# Reading the interface between a minibinder and an alpha/beta fold hydrolase

The starting design is a 71-residue minibinder that lays its first helix against an aromatic patch on an alpha/beta fold hydrolase from Alphaproteobacteria and pairs its first strand with a strand of that target.

Target sequence: MGGAQAFEWASAFPDMIERLFTFQSAARTSRHFHLFFDSVRAAIELDADFRDGFYLQQPQRGLCVAARIYAAWGFSQAFFRERLDQRALGYASLEDFLIDFWEGWFLKRDANDVLAHLWTGQHADISANEKYQGDLTKALGSIKADTIIMPSSSDLYFPVEDAAQEVSRISKAELRVLESPWGHVAGEGLNDADTAIIEHAINDLLRR

Starting binder sequence: LSLKERIEVAQEGILDGQLAVMVKRNDDGTLTVHAFTAGGYAIYTIEQNLALSLNEILRDTVEARDRRRAQ

Predicted starting complex, target first:
Amino acid sequence: MGGAQAFEWASAFPDMIERLFTFQSAARTSRHFHLFFDSVRAAIELDADFRDGFYLQQPQRGLCVAARIYAAWGFSQAFFRERLDQRALGYASLEDFLIDFWEGWFLKRDANDVLAHLWTGQHADISANEKYQGDLTKALGSIKADTIIMPSSSDLYFPVEDAAQEVSRISKAELRVLESPWGHVAGEGLNDADTAIIEHAINDLLRR
Amino acid sequence: LSLKERIEVAQEGILDGQLAVMVKRNDDGTLTVHAFTAGGYAIYTIEQNLALSLNEILRDTVEARDRRRAQ
């Protein structure tokens, strides 16, 4: 959510924000990302325990399926091909990774809270207001900040191609692609090489 | 941070975590830096030449969120 908020701030208050860095984000949620979240919602809502949001107990099976859908999206094909769940994160098996990292996290959540987060993510759009009337090109074009946009080569949430389109609409913008197998979680501190590259980009911006 | 603690921080970004940094120069030459992570939000006032650590940003935003939740 932070990246969409940053684009919105830079667009709404262009004189207050002089430099902008975004990593693995979007100014407007794509149709493909919306589809991803629709699939997660369907998994939760299909659970008989969900009862249209009036559950007496958490819809645990639905939450576990939602977690496994996320597992396929949150990392990358290369992450799983190289077994980084075992080699870097220390899980004994893929099944242990799915149960502990993914299902374990989702089972601690309230299903309606998860669904609310999904809805918020599906409707993120910095141009969806009276000023821009859905014109994303105009909203991005209002950004005056010296901008670095960093997508990851393996991020299924926010692909490089979409970040390149954002860069093309911002007058002082630079595209920096992070080459990484870590997918969407590359910026979360789990991989020191990726962390160093992201940190370098932030500090380049700070020195401008 | 231990591997377990790093995993817990990373899990906060699973749903739709996005990292952003916004900067404004102050009249006295320092920088105001706004950092957004999946874990939350932090603000810094730093000297122009000072570098920031991403791992510190990740930790600081979670700690700021936890303070707000404790209130």
């Amino acid at each position: 959510m932070g990246g969409a908020q940053a684009f919105e701030w830079a667009s709404a208050f262009p004189d207050m924000i002089e430099r902008l860095f975004t990593f693995q984000s979007a100014a407007r949620t794509s149709r493909h990302f919306h589809l991803f979240f629709d699939s997660v919602r369907a998994a939760i809502e299909l659970d008989a325990d969900f009862r249209d949001g009036f559950y007496l107990q958490q819809p645990q099976r639905g939450l576990c399926v939602a977690a496994r859908i996320y597992a396929a999206w949150g990392f990358s094909q290369a992450f799983f091909r190289e077994r980084l769940d075992q080699r870097a994160l220390g899980y004994a098996s893929l099944e242990d990774f799915l149960i502990d990292f993914w299902e374990g996290w989702f089972l601690k959540r309230d299903a309606n809270d998860v669904l609310a987060h999904l809805w918020t993510g599906q409707h993120a759009d910095i141009s969806a207001n009276e000023k821009y009337q859905g014109d994303l090109t105009k909203a991005l074009g209002s950004i005056k900040a010296d901008t670095i946009i960093m997508p990851s080569s393996s991020d299924l949430y926010f692909p490089v191609e979409d970040a390149a389109q954002e860069v093309s609409r911002i007058s002082k913008a630079e595209l920096r692609v992070l080459e990484s197998p870590w997918g969407h979680v590359a910026g979360e501190g789990l991989n020191d090489a990726d962390t160093a590259i992201i940190e370098h980009a932030i500090n380049d911006l700070l020195r401008r | 941070l231990s591997l377990k603690e790093r995993i817990e921080v990373a899990q906060e970004g699973i749903l739709d975590g996005q990292l952003a940094v916004m900067v404004k120069r102050n009249d006295d030459g320092t920088l105001t830096v706004h950092a957004f992570t999946a874990g939350g939000y932090a603000i810094y006032t730093i000297e122009q030449n000072l570098a920031l650590s991403l791992n510190e940003i990740l930790r600081d935003t979670v700690e700021a969120r936890d303070r707000r939740r404790a209130q």

On the binder's first helix, Ile7, Gln11 and Ile14 cover the target's Tyr91, Phe101, Trp102, Trp105 and Phe106. The following loop reaches the target's N-terminus, and binder Leu19, Val21 and Val23 then make backbone hydrogen bonds along target residues 18 to 23. Farther on, binder Leu52 and Leu54 lean against the target's C-terminal helix.

All structures and binding changes here are computed predictions, not measurements. Each mutant is made from the best design so far, the baseline, and compared with it.

## The paired strand and its surroundings

The first mutant is Arg25Lys + Ala51Thr. Binder Arg25 hydrogen-bonds through its backbone to target Glu18 and lies near the like charge of target Arg19, while Ala51 only grazes target Asn203. Predicted affinity is essentially unchanged, so the baseline stays. Lys25 keeps the hydrogen bond without the close approach to Arg19, and Thr51 rests on Asn203, but together these changes bring no evident benefit.

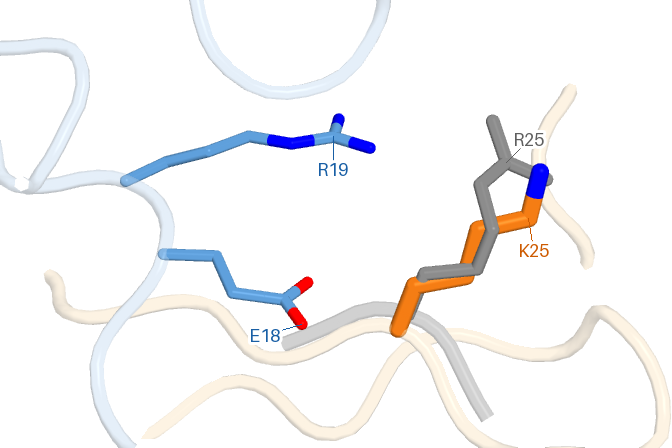
Arg25Lys beside target Glu18 and Arg19, with the old side chain in gray, the new one in orange and target residues in blue. These views use one predicted model apiece and draw its polar contacts as dashes; some don't hold up in repeat predictions, and the text doesn't count them.

Leu52Phe enlarges a binder loop residue that lies against target Leu206 and bonds through its backbone to target Asn203. Predicted affinity falls. The ring keeps both contacts and reaches target Ile202, but binder Leu15 and Gly17 lose their backbone hydrogen bonds to target Tyr70 and His184. The extra bulk may alter how the rest of the binder seats.

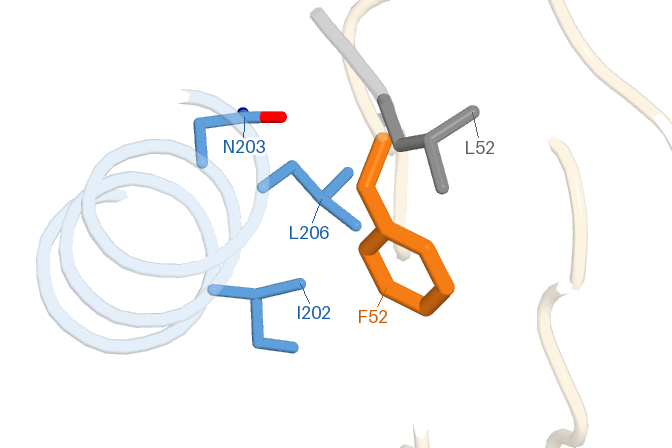
Leu52Phe with target Ile202, Asn203 and Leu206.

Next comes Leu19Trp + Ala38Arg. Binder Leu19 sits on target Phe21 and Phe23, and Ala38, in a loop, just brushes target Glu188. The pair has lower predicted affinity. Trp19 extends to target Ile198 and Ile202, and Arg38 forms a salt bridge with Glu188, yet binder Val21 loses its packing against Phe21. Crowding by the indole is plausible, though either edit could be responsible.

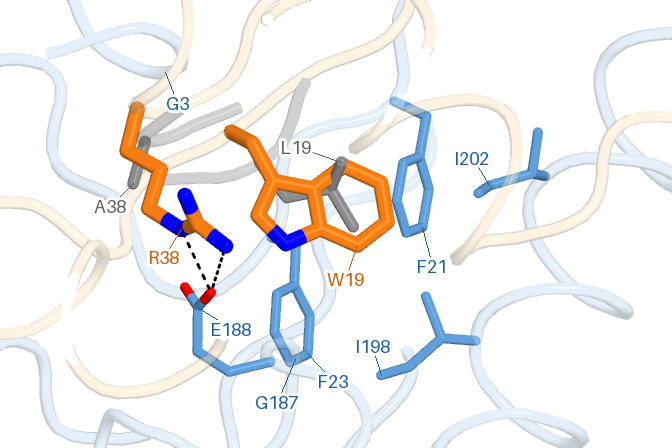
Leu19Trp + Ala38Arg among target Phe21, Phe23, Glu188, Ile198 and Ile202.

## Around target His184, Glu188 and Asp192

In Gln18Glu + Thr37Trp, the binder's loop glutamine starts out touching target Met1, Gly3, Ser25 and Phe158, with hydrogen bonds to the N-terminal backbone. Thr37, on the binder's second strand, has no lasting target contact. Predicted affinity rises, and both edits enter the baseline. Binder Glu18 hydrogen-bonds to target His184 and the Met1 backbone, while Trp37 lies against target Glu188 and hydrogen-bonds to it. The indole probably spans a gap that threonine cannot, but the contributions of the two edits are not separated.

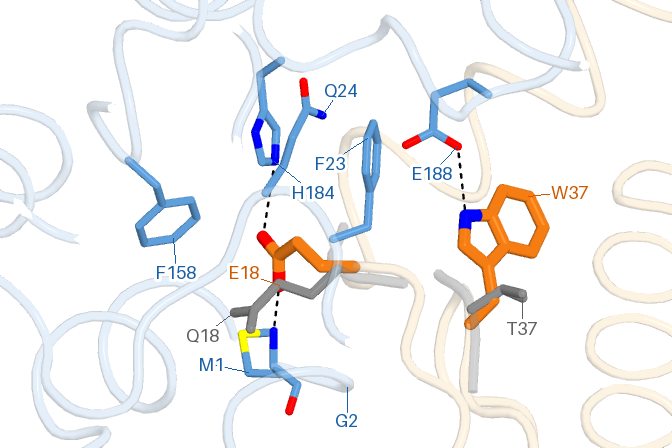
Gln18Glu + Thr37Trp with target Met1, Phe158, His184 and Glu188.

Arg6Met replaces the arginine on the binder's first helix that forms a salt bridge with target Asp192. Predicted affinity is lower. Methionine finds target Leu89 and Leu190, but this hydrophobic contact apparently does not repay the loss of the charge pair.

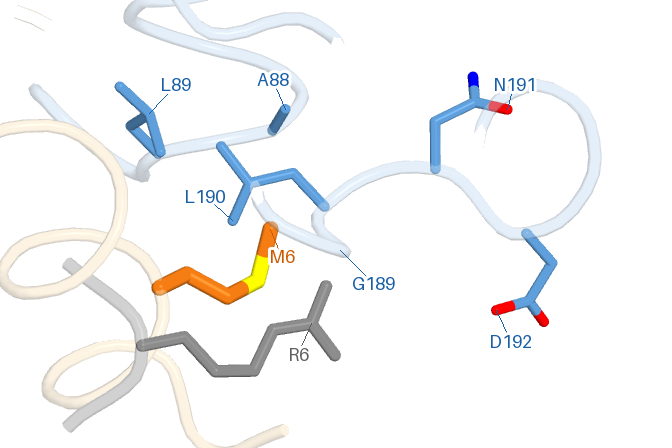
Arg6Met near target Leu89, Leu190 and Asp192.

Ala10Asn + Leu19Asn puts amides at two binder positions: Ala10, on the first helix against target Glu188 and Leu190, and Leu19, over target Phe21 and Phe23. Here predicted affinity falls. Asn10 adds contact with target Phe101 and Val185, and Asn19 trades Phe21 for a hydrogen bond to Glu188, against which binder Trp37 no longer packs. Partly burying polar groups may cost more in lost hydration than the new contacts return.

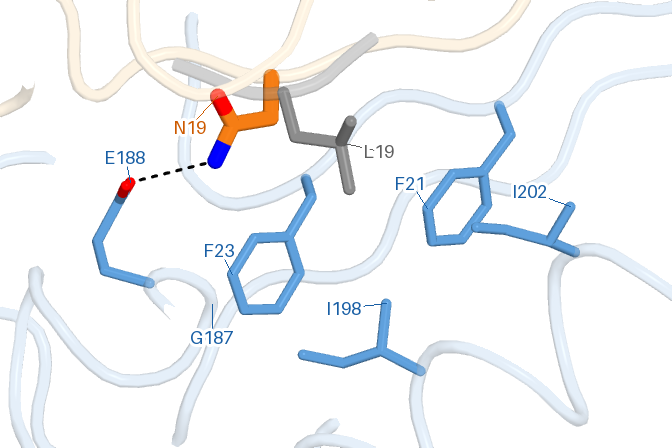
Leu19Asn with target Phe21, Phe23 and Glu188.

## The target's C-terminal helix and aromatic patch

Asn49Leu changes a residue on the binder's second helix that has no persistent partner on the target. Predicted affinity is higher, and Leu49 is carried forward. The leucine meets target Leu206, and its neighbor Leu50 settles against target Asn203 and Arg207, while binder Leu52 lets go of Asn203 and Leu206. A nonpolar side chain here likely helps the second helix sit against the target's C-terminal helix.

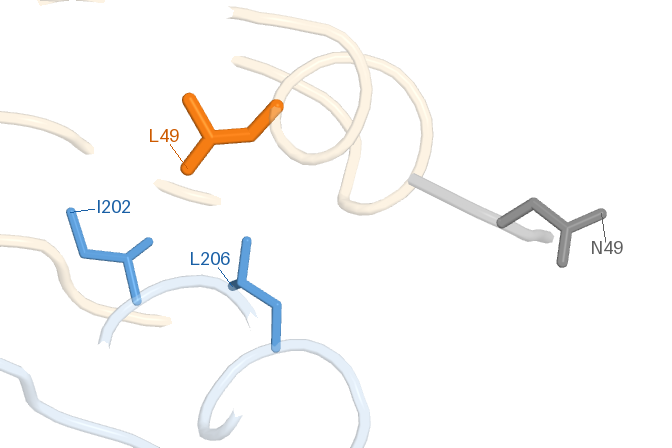
Asn49Leu near target Ile202 and Leu206, with the old binder superimposed on the new pose.

Ala10Ser adds a hydroxyl to the binder methyl group that touches target Leu190. With this edit, predicted affinity falls. Ser10 holds no stable contact, and along the same helix Arg6 loses its salt bridge to target Asp192 and Ile7 leaves target Tyr91. As the asparagine mutant also suggests, this site seems to prefer a small nonpolar residue.

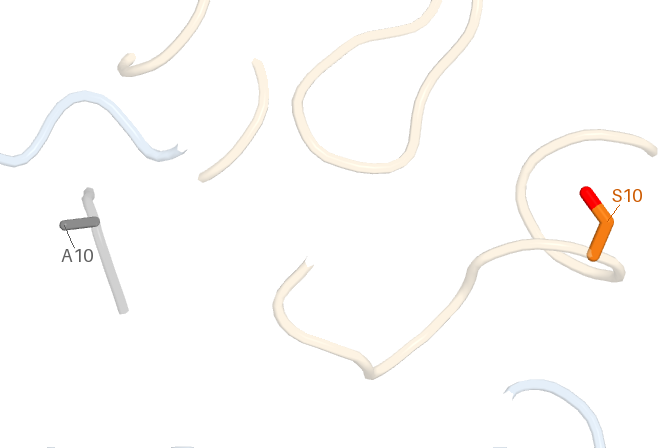
Ala10Ser, with the old binder superimposed on the new pose and no target residue near enough to draw.

Leu15Phe + Leu19Asn alters the binder loop leucine nestled among target Tyr70, Trp105, Val114 and His117, along with the strand leucine on target Phe23. Predicted affinity is lower than the baseline's. Phe15 keeps those neighbors and adds a backbone hydrogen bond to His117, but binder Ile14 comes away from target Trp105 and Phe106. Asn19 again bonds to target Glu188 and retains its backbone pairing, without packing against Phe23. Both mutants containing Asn19 fare worse, which casts suspicion on it without isolating it.

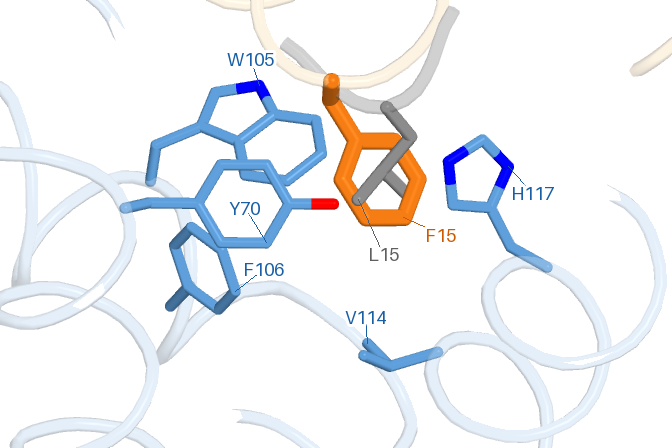
Leu15Phe among target Tyr70, Trp105, Phe106, Val114 and His117.

On the binder's second helix, Leu50Met swaps a side chain lying across target Asn203, Leu206 and Arg207. Predicted affinity holds about level, and leucine stays. Methionine touches the same residues, so a hydrophobic chain of similar size appears to serve equally well.

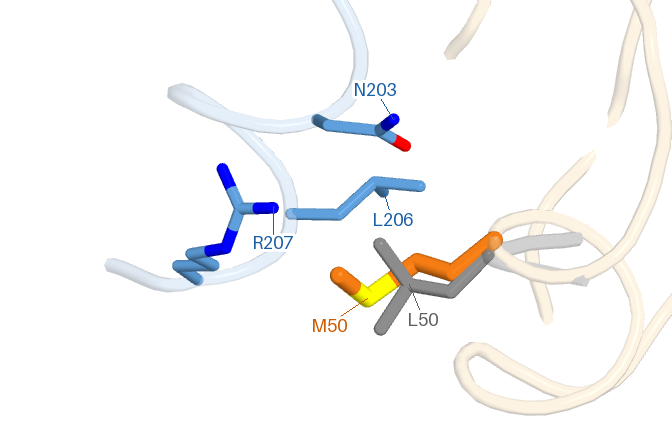
Leu50Met against target Asn203, Leu206 and Arg207.

Ser53Arg lengthens a binder loop residue that makes only glancing contact with target Glu199. Predicted affinity falls sharply. Arginine forms a salt bridge with Glu199, so the local contacts do not explain the result. Elsewhere, binder Asp16 and Glu18 lose contact with target Gly2, and Trp37 loses its packing against target Glu188, which may reflect a wider disturbance of the fit.

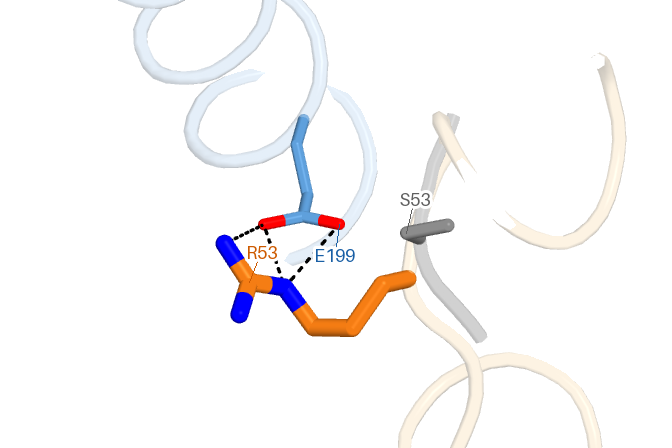
Ser53Arg beside target Glu199.

Ile7Pro + Val21Asn involves both the binder's first helix and its first strand. Ile7 rests on target Tyr91 and Phe101, while Val21 pairs with the backbone of target Phe21 and touches that residue and Ile202. Predicted affinity is far lower. Neither new residue keeps a steady contact, the binder shifts on the target, and its Arg6 and Gln11 lose interactions with target Asp192 and Phe101. Proline may distort the helix, and asparagine is probably ill suited to a hydrophobic site, but their shares are unknown.

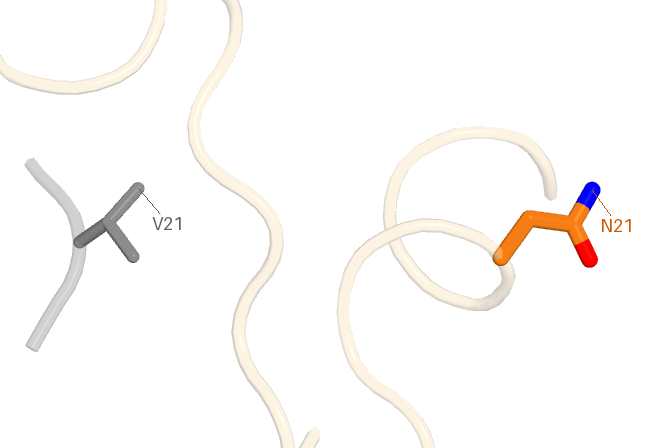
Val21Asn, with the old binder overlaid on the new pose and no target residue within drawing range.

## The target's N-terminus and strand edge

Glu18Thr shortens and neutralizes the binder loop residue that touches target Met1, Gly2, Ser25 and Phe158 and hydrogen-bonds to the Gly3 backbone. There is little change in predicted affinity, and the baseline keeps glutamate. Threonine bonds to the backbone of Gly2 and Gly3 and still reaches Ser25 and Phe158, suggesting that negative charge is not essential here.

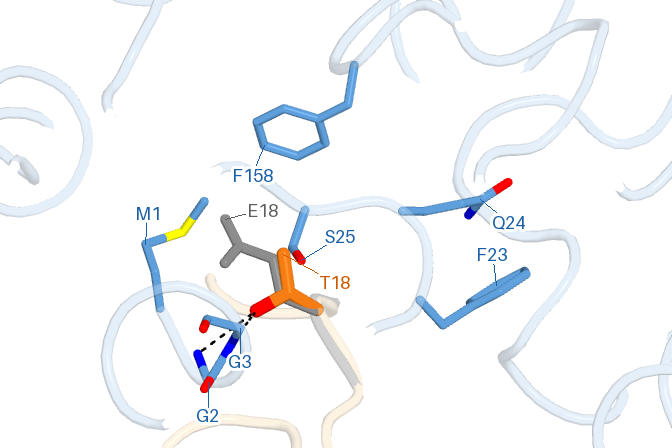
Glu18Thr with target Met1, Gly2, Gly3, Ser25 and Phe158.

Leu31Tyr + Ile46Lys changes two peripheral binder residues. Leu31, on the second strand, skims target Glu18 and Arg19, and Ile46, on the second helix, lies just within reach of target Arg19 and Leu206. Predicted affinity stays about the same, and neither edit is kept. Tyr31 hydrogen-bonds to target Glu18, and Lys46 bonds to the Leu206 backbone but brings its positive charge near Arg19. Repulsion and competition from water may offset the new bonds.

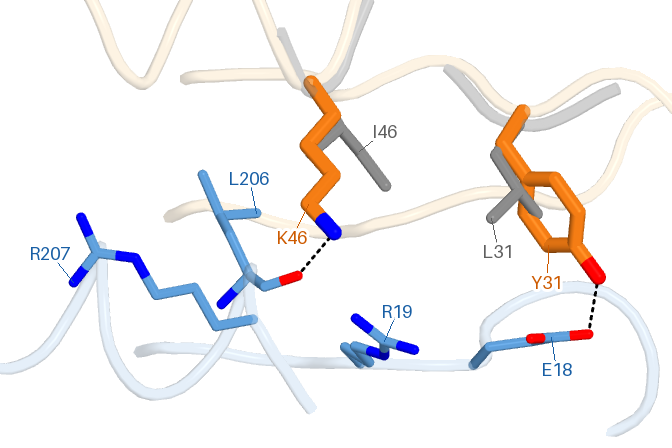
Leu31Tyr + Ile46Lys near target Glu18, Arg19, Leu206 and Arg207.

Glu18Asp removes a methylene from the binder glutamate that lies between the target's N-terminus, Ser25 and Phe158. Predicted affinity falls steeply. Aspartate bonds to the backbone of target Gly2 and Gly3 but no longer touches Phe158. Binder Asp16 also loses its hold on target Met1 and Gly2, and Trp37 slips off target Glu188. Since threonine is tolerated, length alone is an unlikely cause. A carboxylate held closer to the backbone may instead unsettle the loop.

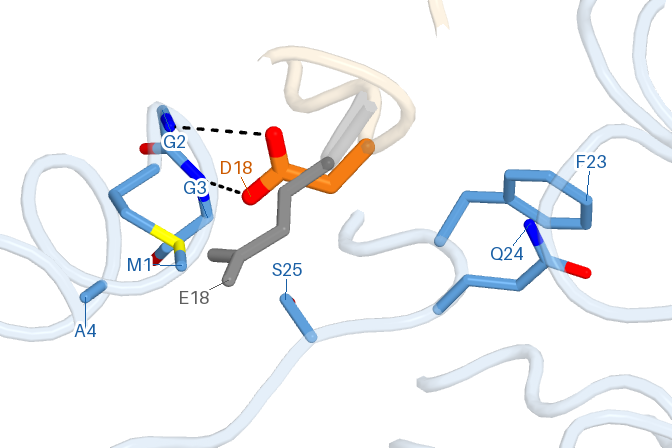
Glu18Asp with target Met1, Gly2, Gly3 and Ser25.

## The interface as a whole

The best design carries Gln18Glu + Thr37Trp + Asn49Leu. Its predicted affinity is far higher than the starting design's, and its interface is modelled with confidence.

Final binder sequence: LSLKERIEVAQEGILDGELAVMVKRNDDGTLTVHAFWAGGYAIYTIEQLLALSLNEILRDTVEARDRRRAQ

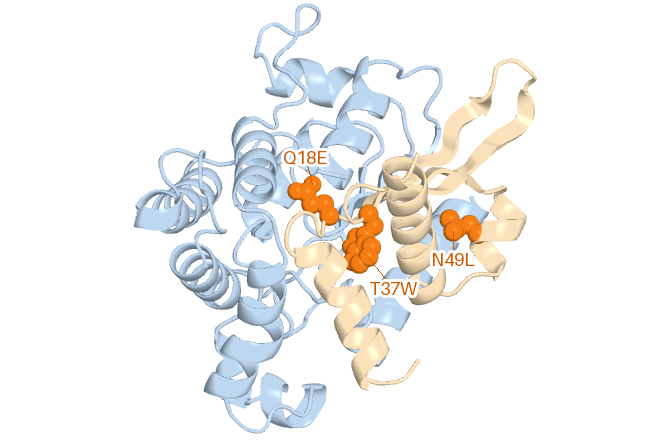
The final complex, with the target in pale blue, the binder in pale orange and the side chains from Gln18Glu + Thr37Trp + Asn49Leu as orange spheres.

The predictions favor a binder that covers the target's aromatic patch with aliphatic side chains, as Ile7, Ile14 and Leu15 do, with a small nonpolar residue at binder position 10 and Arg6 facing target Asp192. They also favor an intact paired strand bearing binder Leu19 and Val21, although positions 7, 15, 19 and 21 are tested only in double mutants and Ile14 is never varied.

Binder position 18 accepts glutamate or threonine, both of which reach target Phe158 and bond to the N-terminal backbone. Binder Trp37, introduced together with that glutamate, supplies a large ring against target Glu188, and losing that contact repeatedly accompanies lower predicted affinity. At target Leu206, the models favor leucine at binder position 49 and either leucine or methionine at 50.

The binder edits to avoid, by these predictions, are aspartate at 18, arginine at 53, phenylalanine at 52 and removal of the Arg6 charge, and probably also proline in the first helix and polar replacements at the nonpolar contacts. A new salt bridge or hydrogen bond is no assurance of higher predicted affinity, especially when established contacts loosen elsewhere.